Minibinder edits against a transglutaminase domain-containing protein

The target was a transglutaminase domain-containing protein from Eubacteriales.

Target sequence, possibly a single domain: MEPYYYQILSKAEQSSYQAMQAGLQAFAPSFPVPLLENRALTDVFMKLRLDCPQLFYAGTFQYRYYPDSRNAELIPAYLFEKGKLKEHQKALQSRVEKLVRPVARCSDEEKLLYIHDFICKNVRYDKLKKQYSHEIIGVLGHGVGVCEGIAKAVKILCDALQIQ

Starting minibinder: MSETERRAQEAVRLLASAYRVSPSSIEVLGHGRARLMPSGKTRAQAFVMRDQNGDPLLVDEEWDIETDRPVSALVTPGGTLEEQLRAIQ

Co-folded model of the target and the binder:
Amino acid sequence: MEPYYYQILSKAEQSSYQAMQAGLQAFAPSFPVPLLENRALTDVFMKLRLDCPQLFYAGTFQYRYYPDSRNAELIPAYLFEKGKLKEHQKALQSRVEKLVRPVARCSDEEKLLYIHDFICKNVRYDKLKKQYSHEIIGVLGHGVGVCEGIAKAVKILCDALQIQ
Amino acid sequence: MSETERRAQEAVRLLASAYRVSPSSIEVLGHGRARLMPSGKTRAQAFVMRDQNGDPLLVDEEWDIETDRPVSALVTPGGTLEEQLRAIQ
């Protein structure tokens, strides 16, 4: 089954999405991505991260383009060194398992209420926007979030509880 | 204040912060865009553009002095730029 945002992208956007996914999964320091009209690479990057919470280590990025090229050079700002990735993956998984355990055998309605209450009690929306937390670690670990970080946290918790 | 004026103020703030210059060094280009005004010694251009959602992008153009042509542009999305600026505080 293809991810939600991937399915609604244009063919050009899907091509860039796939290149981003491959480069980020490989932990590449930089990699080519097909350039998009209307400077849409930022939007595609966000949608990829919403589809794939396992890419939590891919925080932000820059890209470089050249006048005669149809490709951009995407330059990720990874949150962790590659050698520490498994350690952080285990810590995130353990945190999520602990958070969802109280409602693991509840109805989907009870699970959704629990997730809603957890987000409302533990996450502060920062309206100043100078202290953004777009990452799952920020929402789940520190309780500060923006819309993107909240959506990622909700998706991870829902997936862990197997909610439709 | 109109949305265009808010975006112009945002563009000026982002450029001034990124290059640590006075807002008076920054030219407003309309449509929520801005450019760092060239000094007598500056050959590179830096400006704020907008993506398809109206979100800011910092564009830093690199020039080849011998051909007088742009060589490349480094683009920093607004969220990335804000994070980088916060890190140097």

All structures and effects on binding described here were computed, and none was measured experimentally.

The first mutant was S17A/P23A/P77V. Its predicted effect on binding was favorable, and it became the current lead. Binder loop residue 77 still lay against target Thr42 and Phe61, but valine has the amide hydrogen that proline lacks, and it formed a backbone hydrogen bond with Phe61. Positions 17 and 23 had no lasting target contact. The binder also shifted, gaining a salt bridge from its Asp55 to target Lys129 and losing contacts with target Asp43 and Arg39, so the cause of the gain was uncertain.

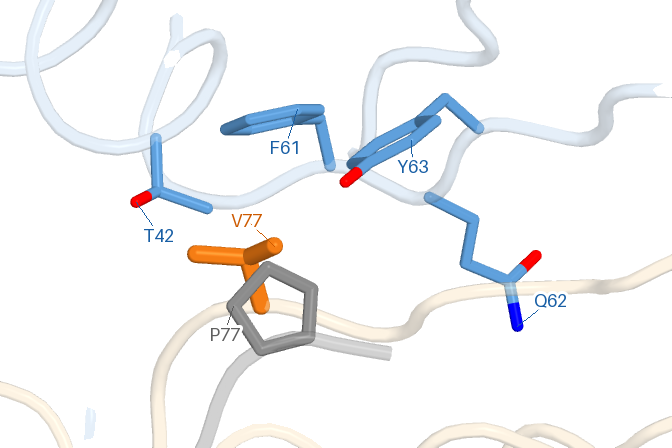
P77V near target Thr42, Phe61, Gln62 and Tyr63, with the old side chain gray, the new one orange and target residues blue. The close-ups each come from a single predicted structure, whose polar contacts are dashed; the description keeps to bonds found in a majority of the models.

In the presence of Y19F/E61F/V77P, modeled binding appeared enhanced, and this mutant became the current lead. Binder Tyr19 had made no stable contact, whereas Phe19 packed on target Tyr65 and formed a backbone hydrogen bond with Asn38. The pose moved again, bringing Leu15 and Ala18 of the binder's first helix onto target Tyr65, and Leu14 onto Pro67. This new nonpolar packing may have outweighed the backbone bond lost on restoring Pro77. The binder's own residue 61 stayed off the interface.

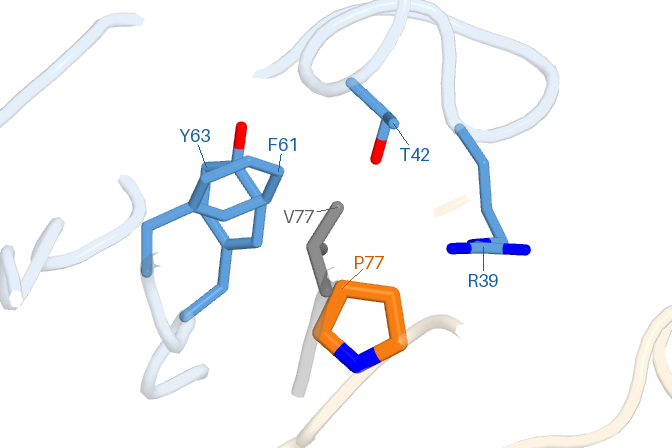
V77P with target Arg39, Thr42, Phe61 and Tyr63.

What happened to predicted binding with N53R/L74K was that it stayed about level, and the current lead was kept. Binder Asn53, in a loop, had only grazed target Asn38. Arg53 made a salt bridge with target Asp43 and a hydrogen bond to the Arg39 backbone, but sat near Arg39's positive charge. On the binder's fourth strand, Lys74 packed on target Gln62 and Arg64 as leucine had, probably through its long hydrocarbon stem, while adding another like-charge pairing. Attraction and repulsion may have canceled.

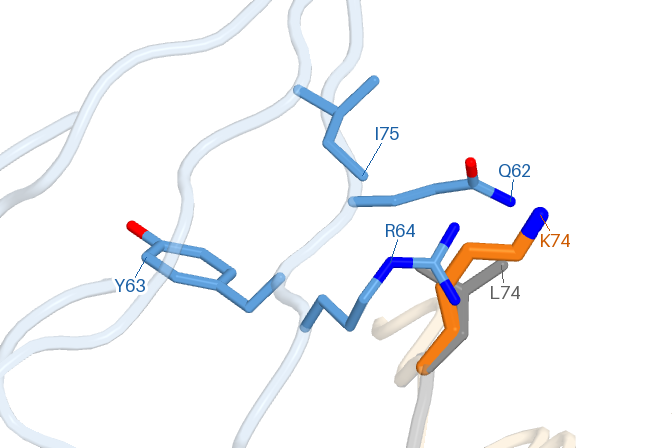
L74K beside target Gln62, Tyr63 and Arg64.

With F19Y/D51E/N53K, the models suggested the binder might well hold the target much as before, so the edits were not kept. Binder Tyr19 retained the packing on target Tyr65 and gained a hydrogen bond to Tyr63, but rested against Asn38 without the earlier backbone bond. Binder Glu51 merely brushed Asn38, and Lys53 found no regular partner.

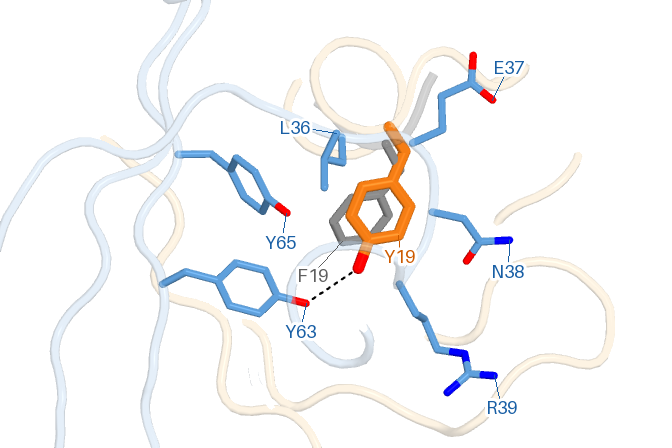
F19Y among target Glu37, Asn38, Tyr63 and Tyr65.

The computed effect of L14M/E62D was roughly neutral, leaving the current lead in place. Binder Leu14 had touched target Pro67, and the longer, flexible methionine reached Tyr65 and Tyr66 as well, to no evident benefit. Shortening binder Glu62 removed only a marginal contact with target Arg64.

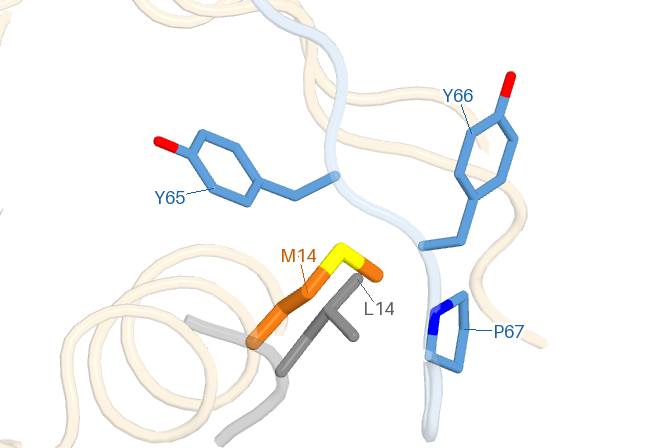
L14M beside target Tyr65, Tyr66 and Pro67.

In the presence of A18V/D51K/P77Q, predicted binding appeared greatly diminished, and the mutant was dropped. Binder Gln77 kept proline's packing on target Phe61 and added hydrogen bonds to its backbone and to Thr42. In the helix, however, binder Val18 lost alanine's contact with target Leu35, and Leu15 came off Tyr65. Lys51, like the aspartate before it, had no stable partner. The branched valine may have crowded the helix against the target, though it was never tested alone.

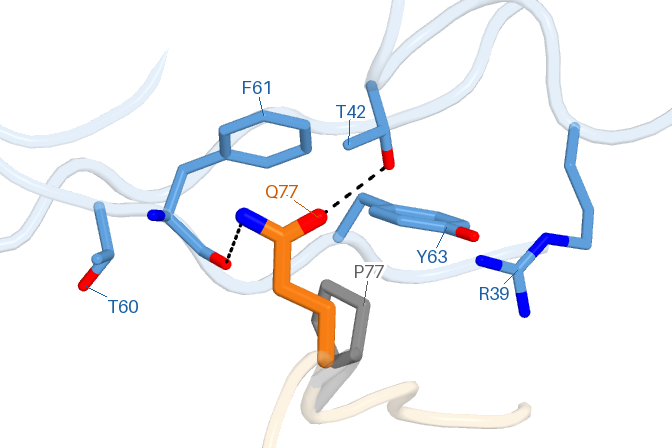
P77Q near target Thr42, Thr60, Phe61 and Tyr63.

Modeled binding with L14Q/L15M/L74A went down steeply, and the edits were discarded. Binder Gln14 lost leucine's contact with target Pro67, and Met15 moved from Tyr65 to Pro67. Binder Ala74 still touched target Gln62 and Arg64, but a methyl group covers much less than a leucine. The pose shifted, and binder Thr76 stopped packing on Gln62. Weaker packing in both helix and strand was a plausible cause.

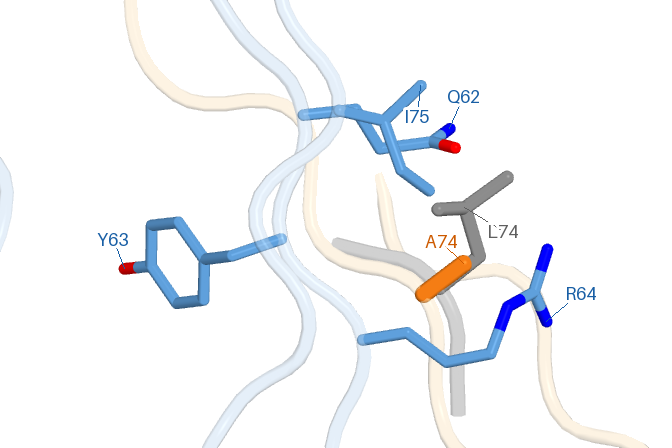
L74A with target Gln62, Tyr63 and Arg64.

With V21T/E62P, the binder was expected to bind far less avidly, and the current lead stood. Binder Val21 and Glu62 had only skimmed target Asn38 and Arg64, respectively, and the mutant could not be placed reliably on the target. Since Asp62 had been tolerated, losing the glutamate seemed an unlikely explanation. Proline may have disrupted the binder's third strand, although the loop edit could also have contributed.

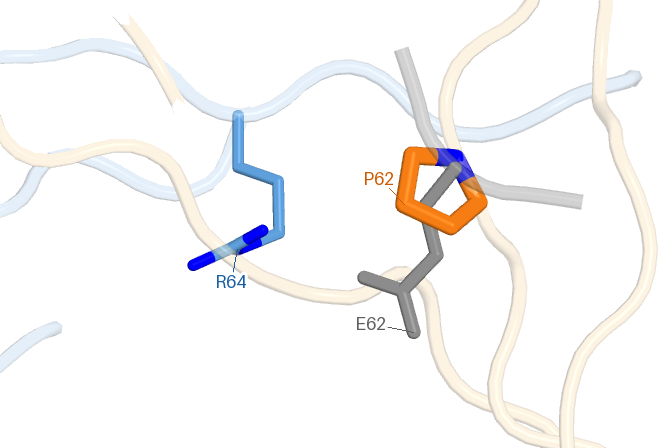
E62P near target Arg64, with the mutant overlaid on the earlier design's pose.

The predicted effect of L14Y/Q52M/L74I was detrimental, and it was not carried forward. Binder Tyr14 added target Tyr65 to its Pro67 contact, while Met52 gave up glutamine's faint contacts with Asn38 and Arg39. Binder Ile74 packed on the same target residues as leucine, Gln62 and Arg64. These contacts did not explain the decline.

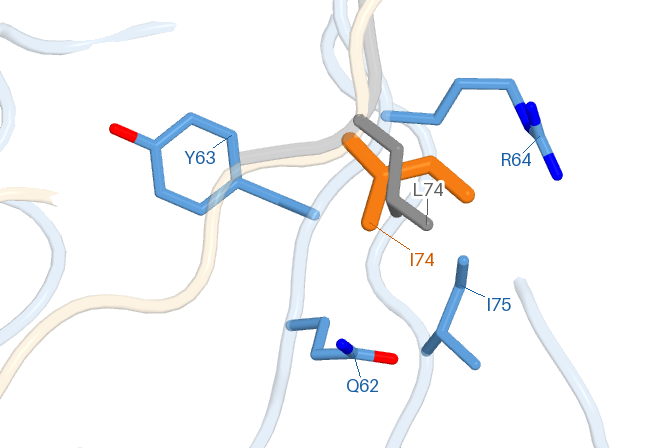
L74I against target Gln62, Tyr63 and Arg64.

In the presence of L14E/S72I/P77A, computed binding appeared diminished, so the current lead remained. Binder Ile72, on the fourth strand, still packed on target Arg64 and Tyr66 but lacked serine's hydroxyl and its hydrogen bond to Arg64. Binder Glu14 put a charge against nonpolar target Pro67, and Phe19 left Tyr65. These changes may have outweighed the backbone bond from binder Ala77 to target Phe61 and new contacts with target Arg70.

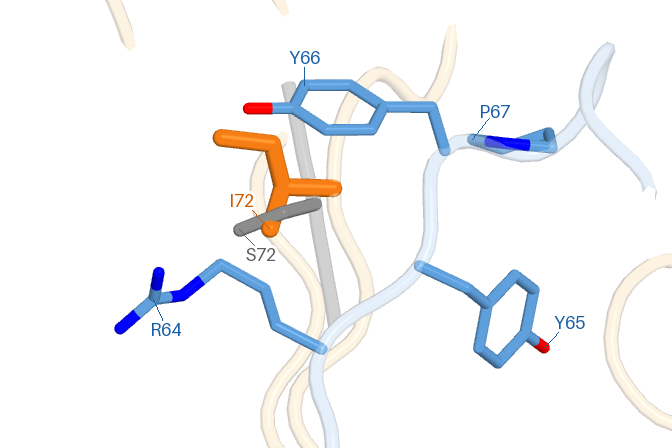
S72I beside target Arg64, Tyr65, Tyr66 and Pro67.

Predicted binding with L15F/V71L more or less stayed put, and neither edit was kept. The larger binder Phe15 held leucine's contact with target Tyr65 and extended to Arg39, while binder Phe19 picked up Leu35 and Tyr63. Binder Leu71, like valine, only grazed target Tyr66 and Pro67. The helix apparently had room for a ring at position 15 without needing one.

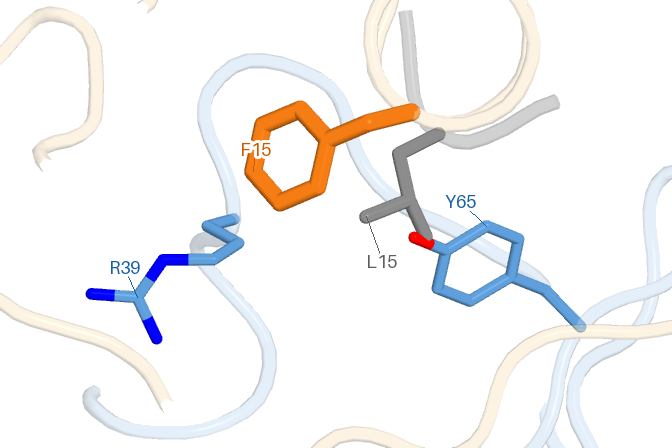
L15F with target Arg39 and Tyr65.

With L15E/D51N, the modeled binder might well bind about as avidly as the current lead, which was retained. Binder Glu15 reduced the packing on target Tyr65 to a light touch, and Asn51 just reached Asn38. Backbone hydrogen bonds appeared from binder Ala17 and Ala18 to target Arg70, and from Asp55 to Arg39. Either these compensated or position 15 contributed little.

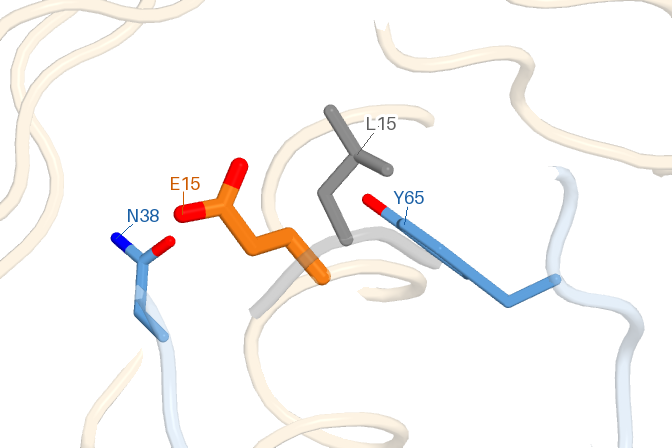
L15E near target Asn38 and Tyr65.

The computed effect of V71A/L74N was strongly detrimental, and the mutant was set aside. The binder took a different pose, in which Ala71 lost valine's slight contacts and Asn74 no longer lay on target Gln62 and Arg64. Short, polar asparagine probably could not supply the hydrocarbon surface that leucine and lysine offered, though V71A may have shared the blame.

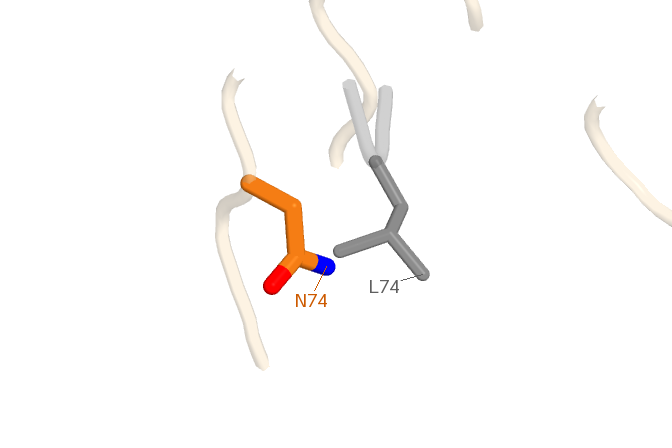
L74N, with the old binder overlaid on the new pose and no target residue close enough to draw.

In the presence of Q52E/L57E/T76Y, predicted binding appeared diminished, and the edits were dropped. Binder Thr76, on the fourth strand, had both packed on and hydrogen-bonded to target Gln62, whereas Tyr76 only packed. Binder Leu74 lost Gln62 and Leu14 lost Pro67, suggesting that the bulky ring unsettled the fit. Binder Glu52 made no lasting contact, and Glu57 only brushed target Arg39, Thr42 and Tyr63.

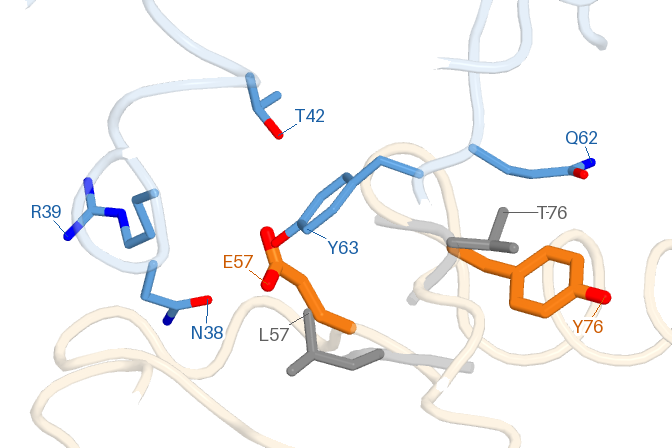
L57E and T76Y near target Arg39, Thr42, Gln62 and Tyr63, with the old binder overlaid on the new pose.

What happened to modeled binding with S22D/Q84Y was that it went up, making this mutant the current lead. Neither binder position 22, in a loop, nor 84, in the second helix, touched the target consistently before or after. Their contacts therefore offered no explanation, and any effect was presumably indirect.

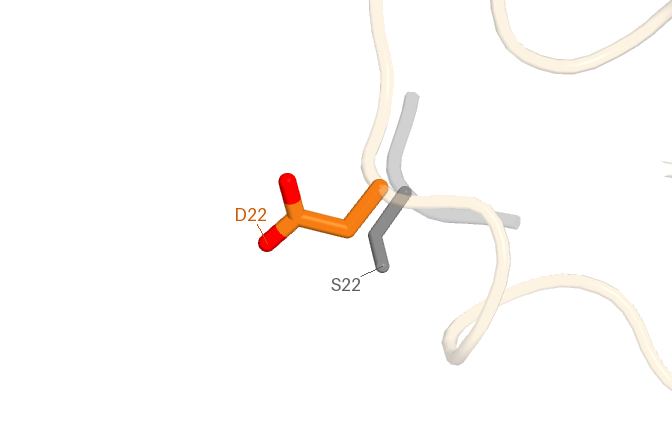
S22D, with no target residue near enough to draw.

With E10Q/F19Y/K41D, the binder was expected to bind much as the current lead did, and nothing was kept. Binder Tyr19 preserved phenylalanine's packing on target Glu37, Asn38 and Tyr65, and its hydroxyl again allowed a bond to Tyr63. Binder Val75 lost its packing on Tyr65, while positions 10 and 41 stayed off the interface.

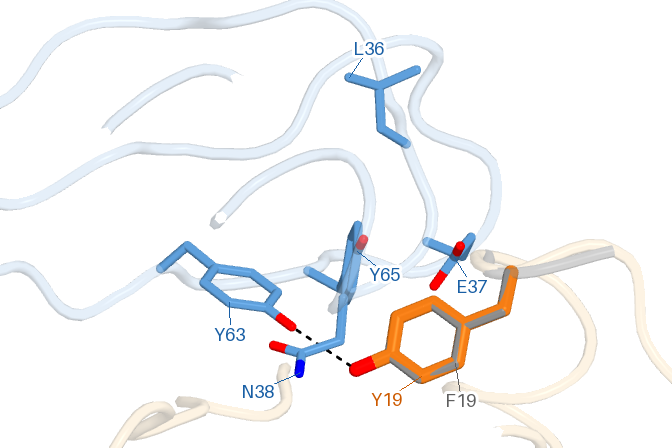
F19Y with target Glu37, Asn38, Tyr63 and Tyr65.

The predicted effect of E10D/A17S/F19Y was about neutral, and the current lead was unchanged. Binder positions 10 and 17 made no stable target contact, and Tyr19 again added the hydrogen bond to target Tyr63 while keeping the ring's packing. Every return to tyrosine had come out level, so the earlier gain with Y19F/E61F/V77P could not simply be credited to removing the hydroxyl.

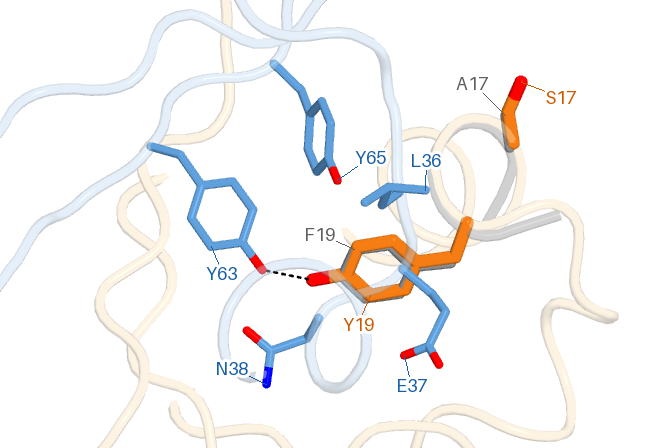
F19Y and A17S, with target Glu37, Asn38, Tyr63 and Tyr65.

The best design overall was the S22D/Q84Y mutant, which differed from the start by S17A/Y19F/S22D/P23A/E61F/Q84Y. It was predicted to bind far better than the starting binder, with a confidently modeled interface.

Final sequence: MSETERRAQEAVRLLAAAFRVDASSIEVLGHGRARLMPSGKTRAQAFVMRDQNGDPLLVDFEWDIETDRPVSALVTPGGTLEEYLRAIQ

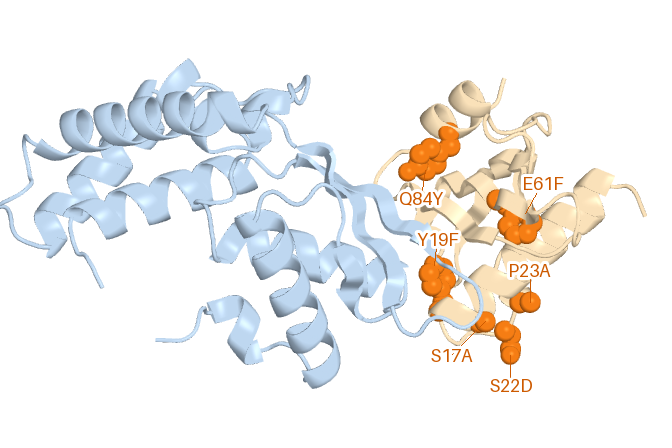
The final complex, with the target pale blue, the binder pale orange and side chains that differ from the start as orange spheres.

The predictions favored a binder that pairs with the target's strand, through backbone hydrogen bonds from binder Ala73 to target Tyr65 and from Val75 to Tyr63. Along that strand, they favored leucine or a similarly long side chain at binder position 74, over target Gln62 and Arg64, flanked by the small hydroxyl residues Ser72 and Thr76. Binder Pro77 packed at the end against target Thr42, Phe61 and Tyr63.

On the binder's first helix, the preferred pattern was leucine or methionine at 14 against target Pro67, with Ala18 and an aromatic ring at 19 against Tyr65. Position 15 was more permissive. A polar patch completed the final interface, with binder Asp51, Gln52 and Asn53 hydrogen-bonding to target Glu37 or Asn38 and Asp55 pairing with Arg39, although positions 51 and 53 tolerated changes.

The predictions argued against short or beta-branched residues at binder position 74, added bulk at 18, 72 or 76, and proline in the third strand. Each of these was tested only alongside other edits, so the cautions remain inferences. Extra hydrogen bonds or contacts were no guarantee of better predicted binding.